Nanobody variants against a BrnT family toxin, mutation by mutation

The target is the BrnT family toxin from Microbaculum marinum.

Target sequence: MPDMPLSYRPPLEFEWDARKAASNASKHGITFDDGIDLFTDPGHVVWDVSRPEDREVRWKAIGMIDGRIFVAVFVWRAAVARLISVRRANRREERIYGDRKNEA
Starting nanobody, numbered straight along the chain: QVQLQESGGGLVQAGDSLRLSCTTSGSIFEDYSMGWFRQAPGEEREFGASINIYGTTYYADSVKGRFTISRDNAKNTVYLQMNSLKAEDTAVYYCAAGLISSPSGRISADYWGQGTQVTVSS

Predicted complex (target, then binder):
């Protein structure tokens, strides 16, 4: 079972697999280097997307970069966030982000 | 749009078991994480248990080993099996859908039920 990680803190350090980063950039048109800026959005939110077989918590983050909404999937490796994917949010994900911003 | 309705609360004795149910209305139950929170009189609402869309579960330390959360996507229902109940478990229990975390570390949810009272007599 993953640890009980619902006390989220924004990551300060990031890492990734180089082949996955290249595939992500080819498929989604955004580099992981640019995508990590979503975590600087004070309105970003995260939710748990861990599977039961995972040994580590898997998070989905939704946040804004330069007026556009992005989604990142990551896991924790000690204190470092390991990026799995970054892409533009779909319409449902944009609504989730907008609803949360209005609740503040 | 999700509406949540809890049931199964009541008055029980310490040591007893109780099963709470929460049924969702609306179209997308399987797309939401589900959870149970509780609030004792004069206290803040606290996290009890959660289950995500893939079936992964989490528990507060105070209930771990005694409570079990489960979900049945065919019935749009989440359950909380509460065993070995203690007086300290007395609270209003709230069902929640769409659990998220913010940079402050606080757990919140998109949708909340009205709550069901659980009272455990010593």
């Amino acid at each position: 079972m993953p640890d009980m990680p619902l006390s989220y803190r924004p990551p300060l350090e990031f890492e990734w697999d180089a082949r996955k980063a290249a595939s992500n950039a080819s498929k989604h048109g955004i580099t992981f280097d640019d995508g990590i800026d979503l975590f600087t959005d004070p309105g970003h939110v995260v939710w748990d997307v861990s599977r039961p077989e995972d040994r580590e918590v898997r998070w989905k983050a939704i946040g804004m970069i330069d007026g556009r909404i992005f989604v990142a999937v990551f896991v924790w490796r000690a204190a470092v966030a390991r990026l799995i994917s970054v892409r533009r949010a779909n319409r449902r994900e944009e609504r989730i982000y907008g609803d949360r911003k209005n609740e503040a | 749009q999700v509406q949540l309705q809890e049931s199964g609360g009541g008055l029980v004795q310490a040591g007893d078991s109780l099963r709470l149910s929460c049924t969702t209305s609306g179209s997308i139950f399987e797309d939401y994480s589900m959870g149970w929170f509780r609030q004792a009189p004069g206290e803040e609402r606290e996290f009890g248990a959660s289950i995500n869309i893939y079936g992964t579960t989490y528990y507060a330390d105070s209930v771990k080993g005694r409570f079990t959360i489960s979900r049945d996507n065919a019935k749009n229902t989440v359950y909380l099996q509460m065993n070995s109940l203690k007086a300290e478990d007395t609270a209003v229990y709230y069902c929640a859908a769409g659990l998220i975390s913010s940079p402050s570390g606080r757990i919140s949810a998109d949708y909340w039920g009205q709550g069901t009272q659980v009272t455990v007599s010593s």

Both the structures and the binding outcomes here come from a structure prediction model; nothing was measured in a lab.

1. The first variant carries Y54R, G55A and Y58F, all in CDR2. In the starting design, Tyr54 packs against the target's Val49 and Arg51, Gly55 just grazes Pro52, and Tyr58 packs on Pro5 and Asp48 while also hydrogen-bonding to Asp48. Predicted affinity flag for Y54R, G55A, Y58F: down, by a wide margin. The starting design stays as the incumbent. The model finds no dependable placement for the new side chains. One plausible contributor is Arg54, which would bring a positive charge towards the target's Arg51, but the three mutations can't be separated here.

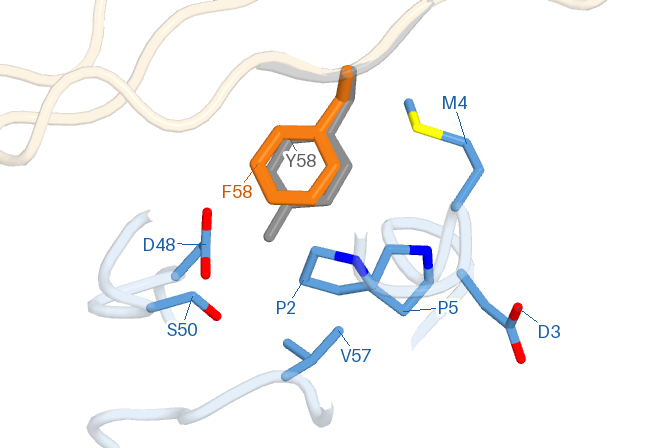
Close-up of Y58F laid onto the earlier design's pose, with the old side chain gray, the new one orange, and target residues including Pro5, Asp48 and Val57 blue. Dashes in these pictures mark polar contacts in a single prediction; the discussion ignores those that don't recur across predictions.

2. Next come S101T, S102E and S108N, all in CDR3. Ser101 hydrogen-bonds through its side chain to the backbone of the target's Leu6, packs on Tyr8, and pairs backbone to backbone with Val46. Ser102 lightly touches Tyr8, and Ser108 lightly touches Arg100. If the binder is given S101T, S102E and S108N, it will likely bind the target much worse, so the incumbent is unchanged. No reliable pose comes out, so there are no new contacts to read. Glu102 is larger than serine and charged, which may not suit that spot, though any of the three could be responsible.

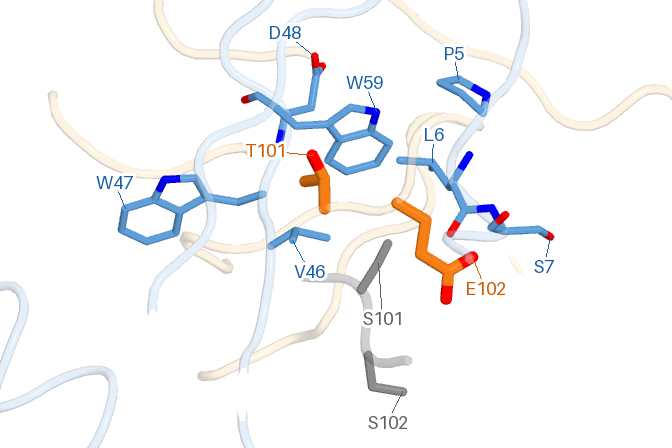
Close-up of S101T and S102E laid onto the earlier design's pose, with target residues including Leu6, Val46 and Trp59.

3. This variant tests S101T alone, on the same starting design. The serine's contacts are those just described: Leu6, Tyr8 and Val46 of the target. Applied to this binder, S101T is predicted to be neutral for binding the target, and it is not carried forward. Thr101 keeps the backbone pairing with Val46 and packs on Tyr8 and Val46, but the hydrogen bond to Leu6 is gone. Elsewhere, the binder's Asp31 gains a salt bridge with the target's Arg92 while Asp110 loses its own with Arg100. That looks like a rough trade, which may be why the result is level.

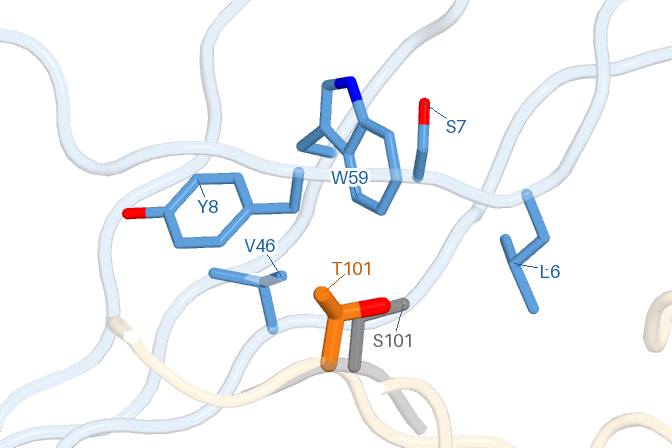
Close-up of S101T, with target residues including Leu6, Tyr8 and Val46.

4. T56N is a single mutation in CDR2. Thr56 packs on the target's Ser50 and uses its side chain to hydrogen-bond to that residue's backbone. In the T56N variant, the predicted interaction with the target is weakened, and the incumbent holds. The model can't place Asn56 with confidence. Asparagine can also form hydrogen bonds, so losing polarity is not the explanation, and the contacts don't supply another.

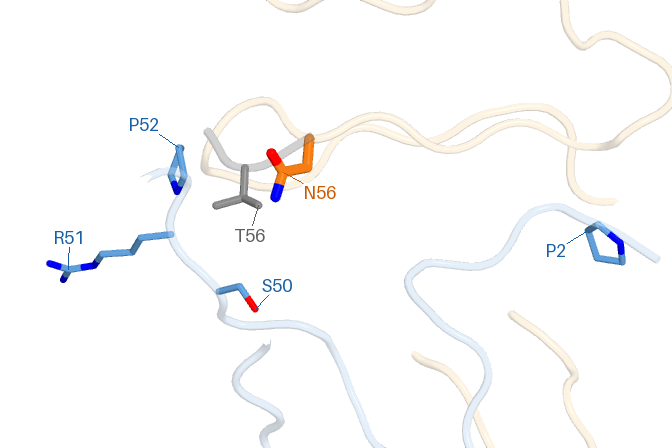
Close-up of T56N, with target residues including Ser50, Arg51 and Pro52.

5. E30D and D31I in CDR1 are combined with S108N in CDR3. Neither Glu30 nor Asp31 holds a lasting contact with the target in the incumbent, and Ser108 only brushes Arg100. Under the E30D, D31I, S108N variant, interaction with the target is predicted to be strongly disfavoured. The incumbent remains the starting design. With no trustworthy pose and so little contact beforehand, the contacts don't explain the size of the drop or which mutation causes it.

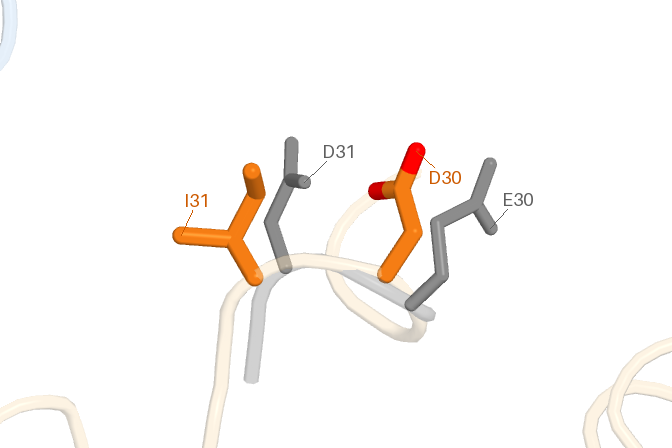
Close-up of E30D and D31I laid onto the earlier design's pose, where no target residue is close enough to be drawn.

6. G55V changes a single CDR2 residue. Gly55 has no side chain to speak of and makes only slight contact with the target's Pro52. Predicted affinity flag for G55V: down, and heavily. The incumbent is kept. The complex no longer settles into a believable arrangement. Since this mutation is alone, the fall belongs to it, and the likely reason is that valine adds bulk at a tight spot.

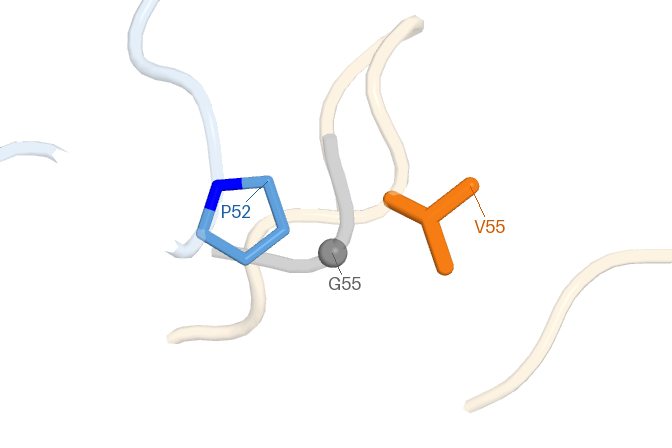
Close-up of G55V, with the target's Pro52.

7. D31I and S33A in CDR1 are joined by R106E in CDR3. None of Asp31, Ser33 and Arg106 has a steady contact with the target in the incumbent. If the binder is given D31I, S33A and R106E, it will likely bind the target much better, and this variant becomes the new incumbent. The pose shifts. Ile31 now packs on the target's Arg95 and Ile96, Glu30 forms a salt bridge with Arg92, and Leu99 packs on Trp47 and Arg100. In exchange, Phe47 leaves Leu6, Tyr58 leaves Pro5, and Ile100 leaves Val45. Ala33 and Glu106 still touch nothing steadily. A greasy Ile31 beside Ile96 is a sensible partial reason, but no variant isolates it, and D31I also appears in the failed fifth variant.

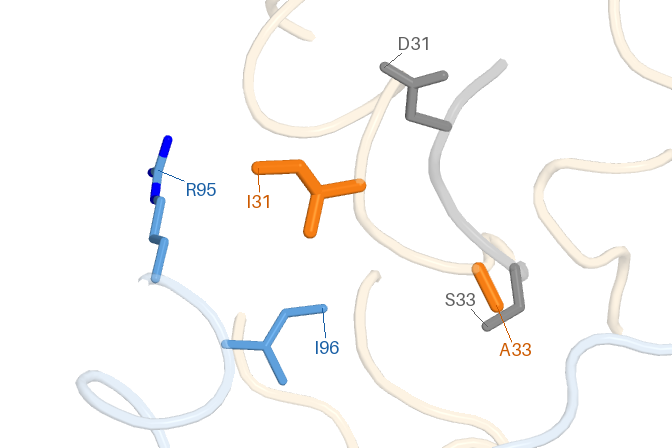
Close-up of D31I and S33A, with the target's Arg95 and Ile96.

8. S101T returns, now on the new incumbent. In the shifted pose, Ser101 uses its side chain to hydrogen-bond to the backbone of the target's Val46. Applied to this binder, S101T is predicted to be beneficial for binding the target, a plain gain, and it is carried forward as the new incumbent. Oddly, Thr101 makes only light contact with Val46 and Trp59, and the hydrogen bond is no longer seen. The contacts don't explain the improvement; what they do show is that the same mutation can score differently in a different pose.

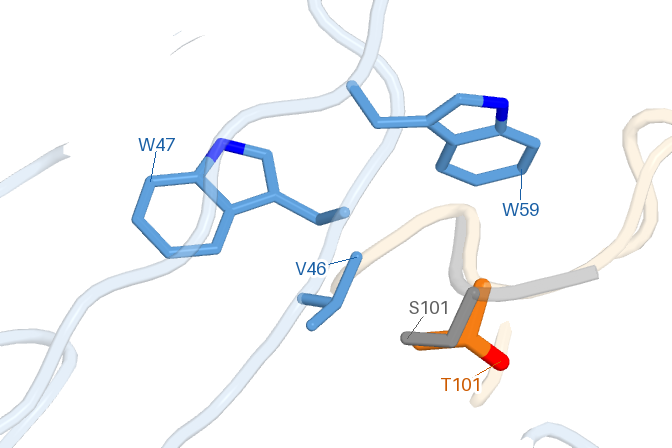
Close-up of S101T in the shifted pose, with the target's Val46, Trp47 and Trp59.

9. L99A trims a CDR3 residue. Leu99 packs on the target's Trp47, Ile96 and Arg100. In the L99A variant, the predicted interaction with the target is greatly weakened, so the incumbent stays. Ala99 still reaches Trp47 but loses Ile96 and Arg100. The simplest reading is that alanine is too small to fill the space leucine occupies.

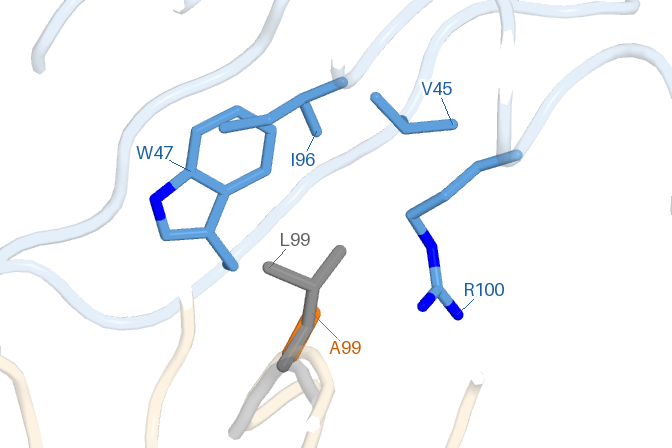
Close-up of L99A, with target residues including Trp47, Ile96 and Arg100.

10. Y54F removes only a hydroxyl group in CDR2. Tyr54 packs on the target's Val49 and Arg51. Under the Y54F variant, interaction with the target is predicted to be unaffected, and the incumbent is retained. Phe54 packs on the same two residues. The aromatic ring probably does the work here, with the hydroxyl adding little.

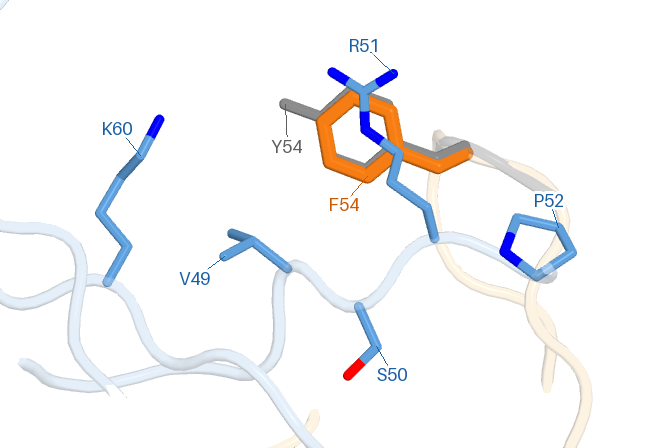
Close-up of Y54F, with target residues including Val49 and Arg51.

11. L99F goes back to CDR3 with a larger side chain. As before, Leu99 packs on the target's Trp47, Ile96 and Arg100. Predicted affinity flag for L99F: down, by a large amount. The incumbent is unchanged. Phe99 keeps all of those contacts, but Ile31 loses its packing on Arg95 and Tyr32 loses its hydrogen bond to Asp99. The extra size may be disturbing the neighbouring CDR1 contacts.

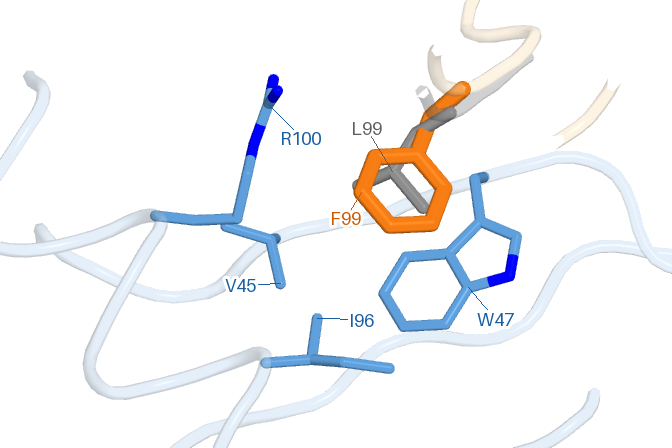
Close-up of L99F, with target residues including Trp47, Ile96 and Arg100.

12. S102M is a single CDR3 mutation. Ser102 touches the target's Trp59 only lightly. If the binder is given S102M, it will likely bind the target much worse, and the incumbent carries on. The model gives no pose worth interpreting. Methionine is longer and greasier than serine, so the position may have little room for it.

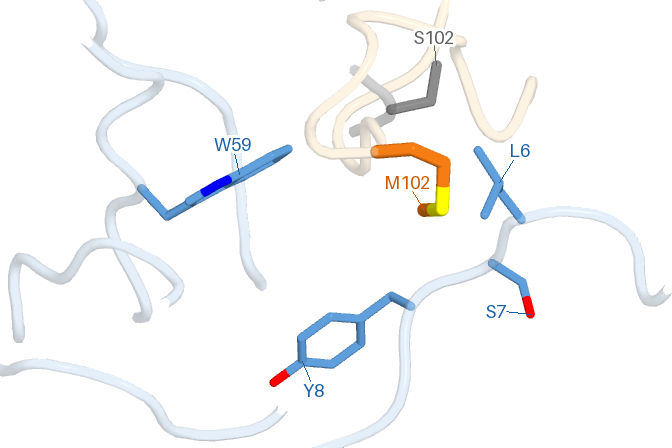
Close-up of S102M, with target residues including Leu6, Tyr8 and Trp59.

13. T101A, P103I and S108Q spread across CDR3. Thr101 lightly touches the target's Val46 and Trp59, and Pro103 skims Trp59. Ser108 hydrogen-bonds to Arg100 through both its backbone and its side chain. Applied to this binder, T101A, P103I and S108Q together are predicted to be highly detrimental to binding the target. None is carried forward. No firm interface is predicted. The larger Gln108 might upset the pairing with Arg100, but the blame can't be assigned within this trio.

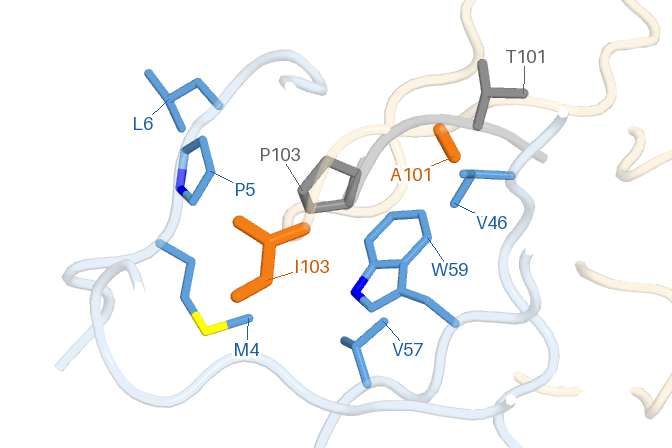
Close-up of T101A and P103I, with target residues including Leu6, Val46 and Trp59.

14. E30Y, Y54L and Y58Q change CDR1 and CDR2 together. Glu30 packs on the target's Arg92, Tyr54 on Val49 and Arg51, and Tyr58 both packs on and hydrogen-bonds to Asp48. In the E30Y, Y54L, Y58Q variant, the predicted interaction with the target is severely weakened, and the incumbent stands. The new side chains have no reliable placement. Tyr30 gives up a negative charge next to Arg92, which may hurt, but the other two mutations remove aromatic rings and could matter as much.

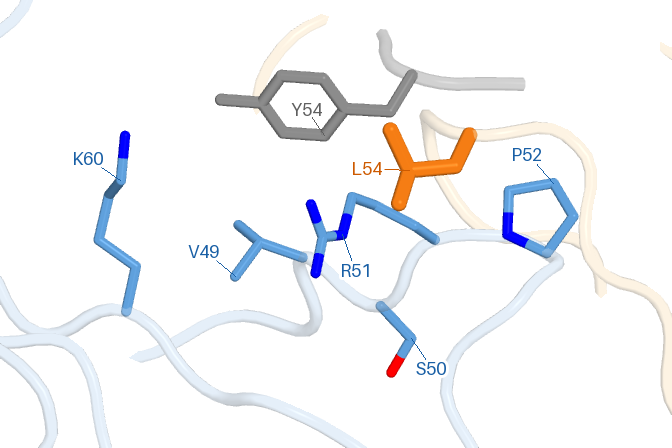
Close-up of Y54L, with target residues including Val49 and Arg51.

15. L99Q puts a polar side chain where Leu99 packs on the target's Trp47, Ile96 and Arg100. Under the L99Q variant, interaction with the target is predicted to be strongly disfavoured, so leucine is kept. Gln99 holds on to Trp47 only. Glutamine is not much different from leucine in size, so its polarity is the likelier problem.

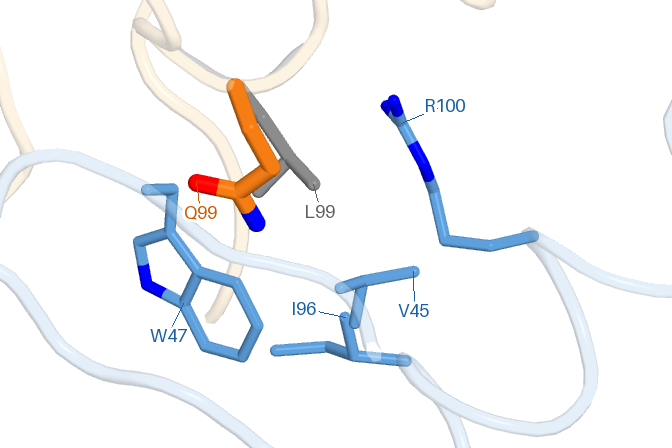
Close-up of L99Q, with target residues including Trp47, Ile96 and Arg100.

16. D110N neutralises a CDR3 charge. Asp110 forms a salt bridge with the target's Arg100 but also sits close to Glu103, which has the same charge. Predicted affinity flag for D110N: flat. The incumbent is retained. Asn110 has no steady contact with the target. Losing the attraction to Arg100 may be offset by losing the repulsion from Glu103.

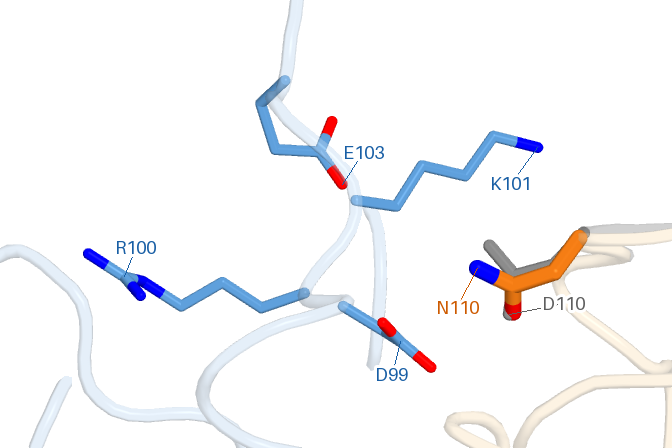
Close-up of D110N, with target residues including Arg100 and Glu103.

17. S27D and Y32M in CDR1 come with D110P in CDR3. Ser27 hydrogen-bonds to the target's Arg95, Tyr32 packs on Ile96 and hydrogen-bonds to Asp99, and Asp110 has the mixed surroundings just described. If the binder is given S27D, Y32M and D110P, it will likely bind the target worse, and the incumbent holds. Asp27 does gain a salt bridge with Arg95, but Met32 is left with a faint touch on Asp99, Pro110 has no steady contact, and Ile31 comes off Arg95. Methionine can't replace tyrosine's hydrogen bond, a likely part of the loss, though the mutations are not separated.

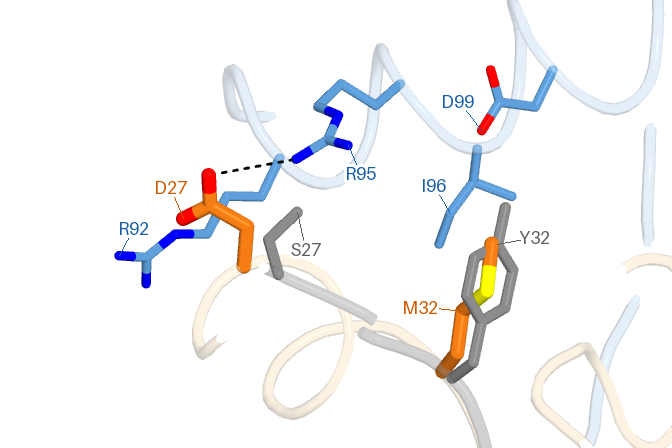
Close-up of S27D and Y32M, with the target's Arg92, Arg95, Ile96 and Asp99.

18. I31A in CDR1 is paired with Y54N and Y58F in CDR2. Ile31 packs on the target's Arg92, Arg95 and Ile96, Tyr54 on Val49 and Arg51, and Tyr58 packs on and hydrogen-bonds to Asp48. Applied to this binder, I31A, Y54N and Y58F are together predicted to be detrimental to binding the target. The incumbent stays. Ala31 loses Arg95, Asn54 swaps its packing on Val49 for a hydrogen bond to that residue's backbone, and Phe58 is reduced to a slight contact with Asp48. Phenylalanine has no hydroxyl to hydrogen-bond with, which may contribute alongside the smaller Ala31.

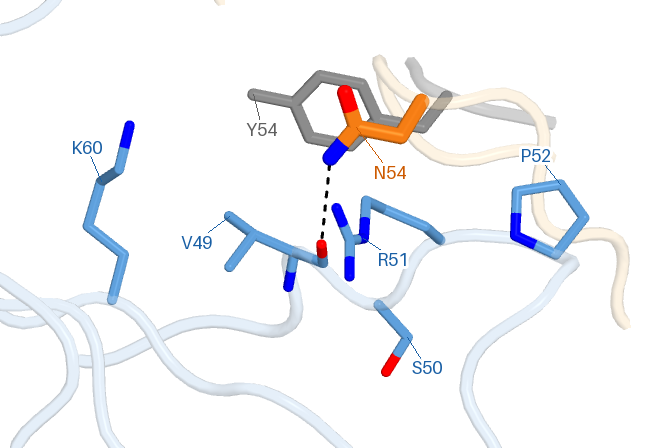
Close-up of Y54N, with target residues including Val49 and Arg51.

19. T101I, S102G and D110E all fall in CDR3. Thr101 lightly touches the target's Val46 and Trp59, Ser102 lightly touches Trp59, and Asp110 bridges to Arg100 near Glu103. In the T101I, S102G, D110E variant, the predicted interaction with the target is drastically weakened, and the incumbent is kept. No convincing pose emerges, and the earlier contacts don't show which mutation is at fault.

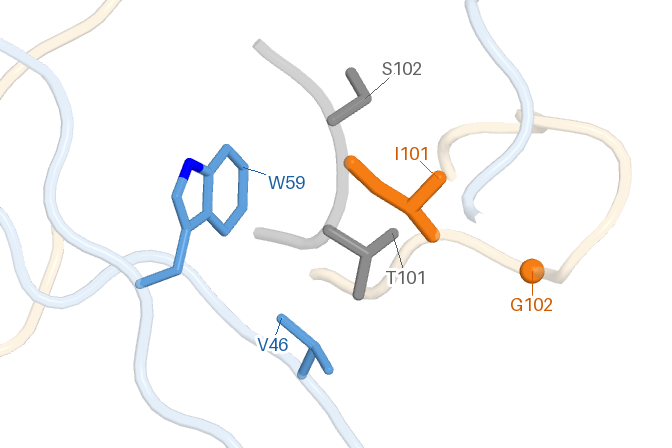
Close-up of T101I and S102G laid onto the earlier design's pose, with the target's Val46 and Trp59.

The best design overall is therefore the eighth variant, which carries D31I, S33A, S101T and R106E relative to the start. It is predicted to bind far better than the starting nanobody.

Final sequence: QVQLQESGGGLVQAGDSLRLSCTTSGSIFEIYAMGWFRQAPGEEREFGASINIYGTTYYADSVKGRFTISRDNAKNTVYLQMNSLKAEDTAVYYCAAGLITSPSGEISADYWGQGTQVTVSS

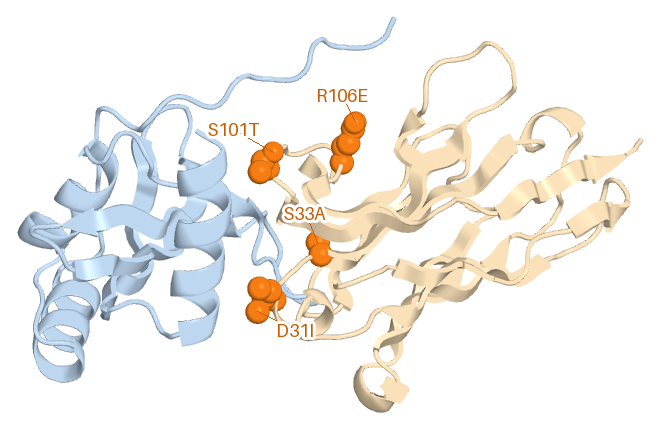
The whole final complex, with the target pale blue, the binder pale orange, and the side chains that differ from the start shown as orange spheres.

What does this target want from a binder? The clearest answer is at position 99. The predictions favor leucine against the target's Trp47, Ile96 and Arg100: a smaller, a larger and a polar replacement each fail badly on their own. Next to it, Ile31 packs on Arg92, Arg95 and Ile96, and a greasy residue looks suitable there, although its benefit was never isolated. Tyr32, which touches Ile96 and Asp99, also looks worth keeping, on weaker evidence.

In CDR2, position 54 calls for an aromatic ring over Val49 and Arg51, and phenylalanine serves as well as tyrosine. Keep Thr56 by Ser50, since asparagine alone is predicted to be worse. Tyr58 by Asp48 is best left alone too, though it was only ever changed in company. Gly55 should stay small, as valine alone is strongly disfavoured.

In CDR3, avoid methionine at 102; other changes there also came with large losses, but always in groups. Threonine at 101 is neutral in one pose and helpful in the other. Ser108, paired with Arg100, was never tested alone, so caution is the best advice. The negative charge at 110 seems dispensable, since asparagine is neutral, but that doesn't clear proline or glutamate.

The arginines at 92, 95 and 100 make acidic or hydrogen-bonding partners reasonable, yet an added salt bridge is no guarantee: the variant with Asp27 gains one and is still predicted to bind worse.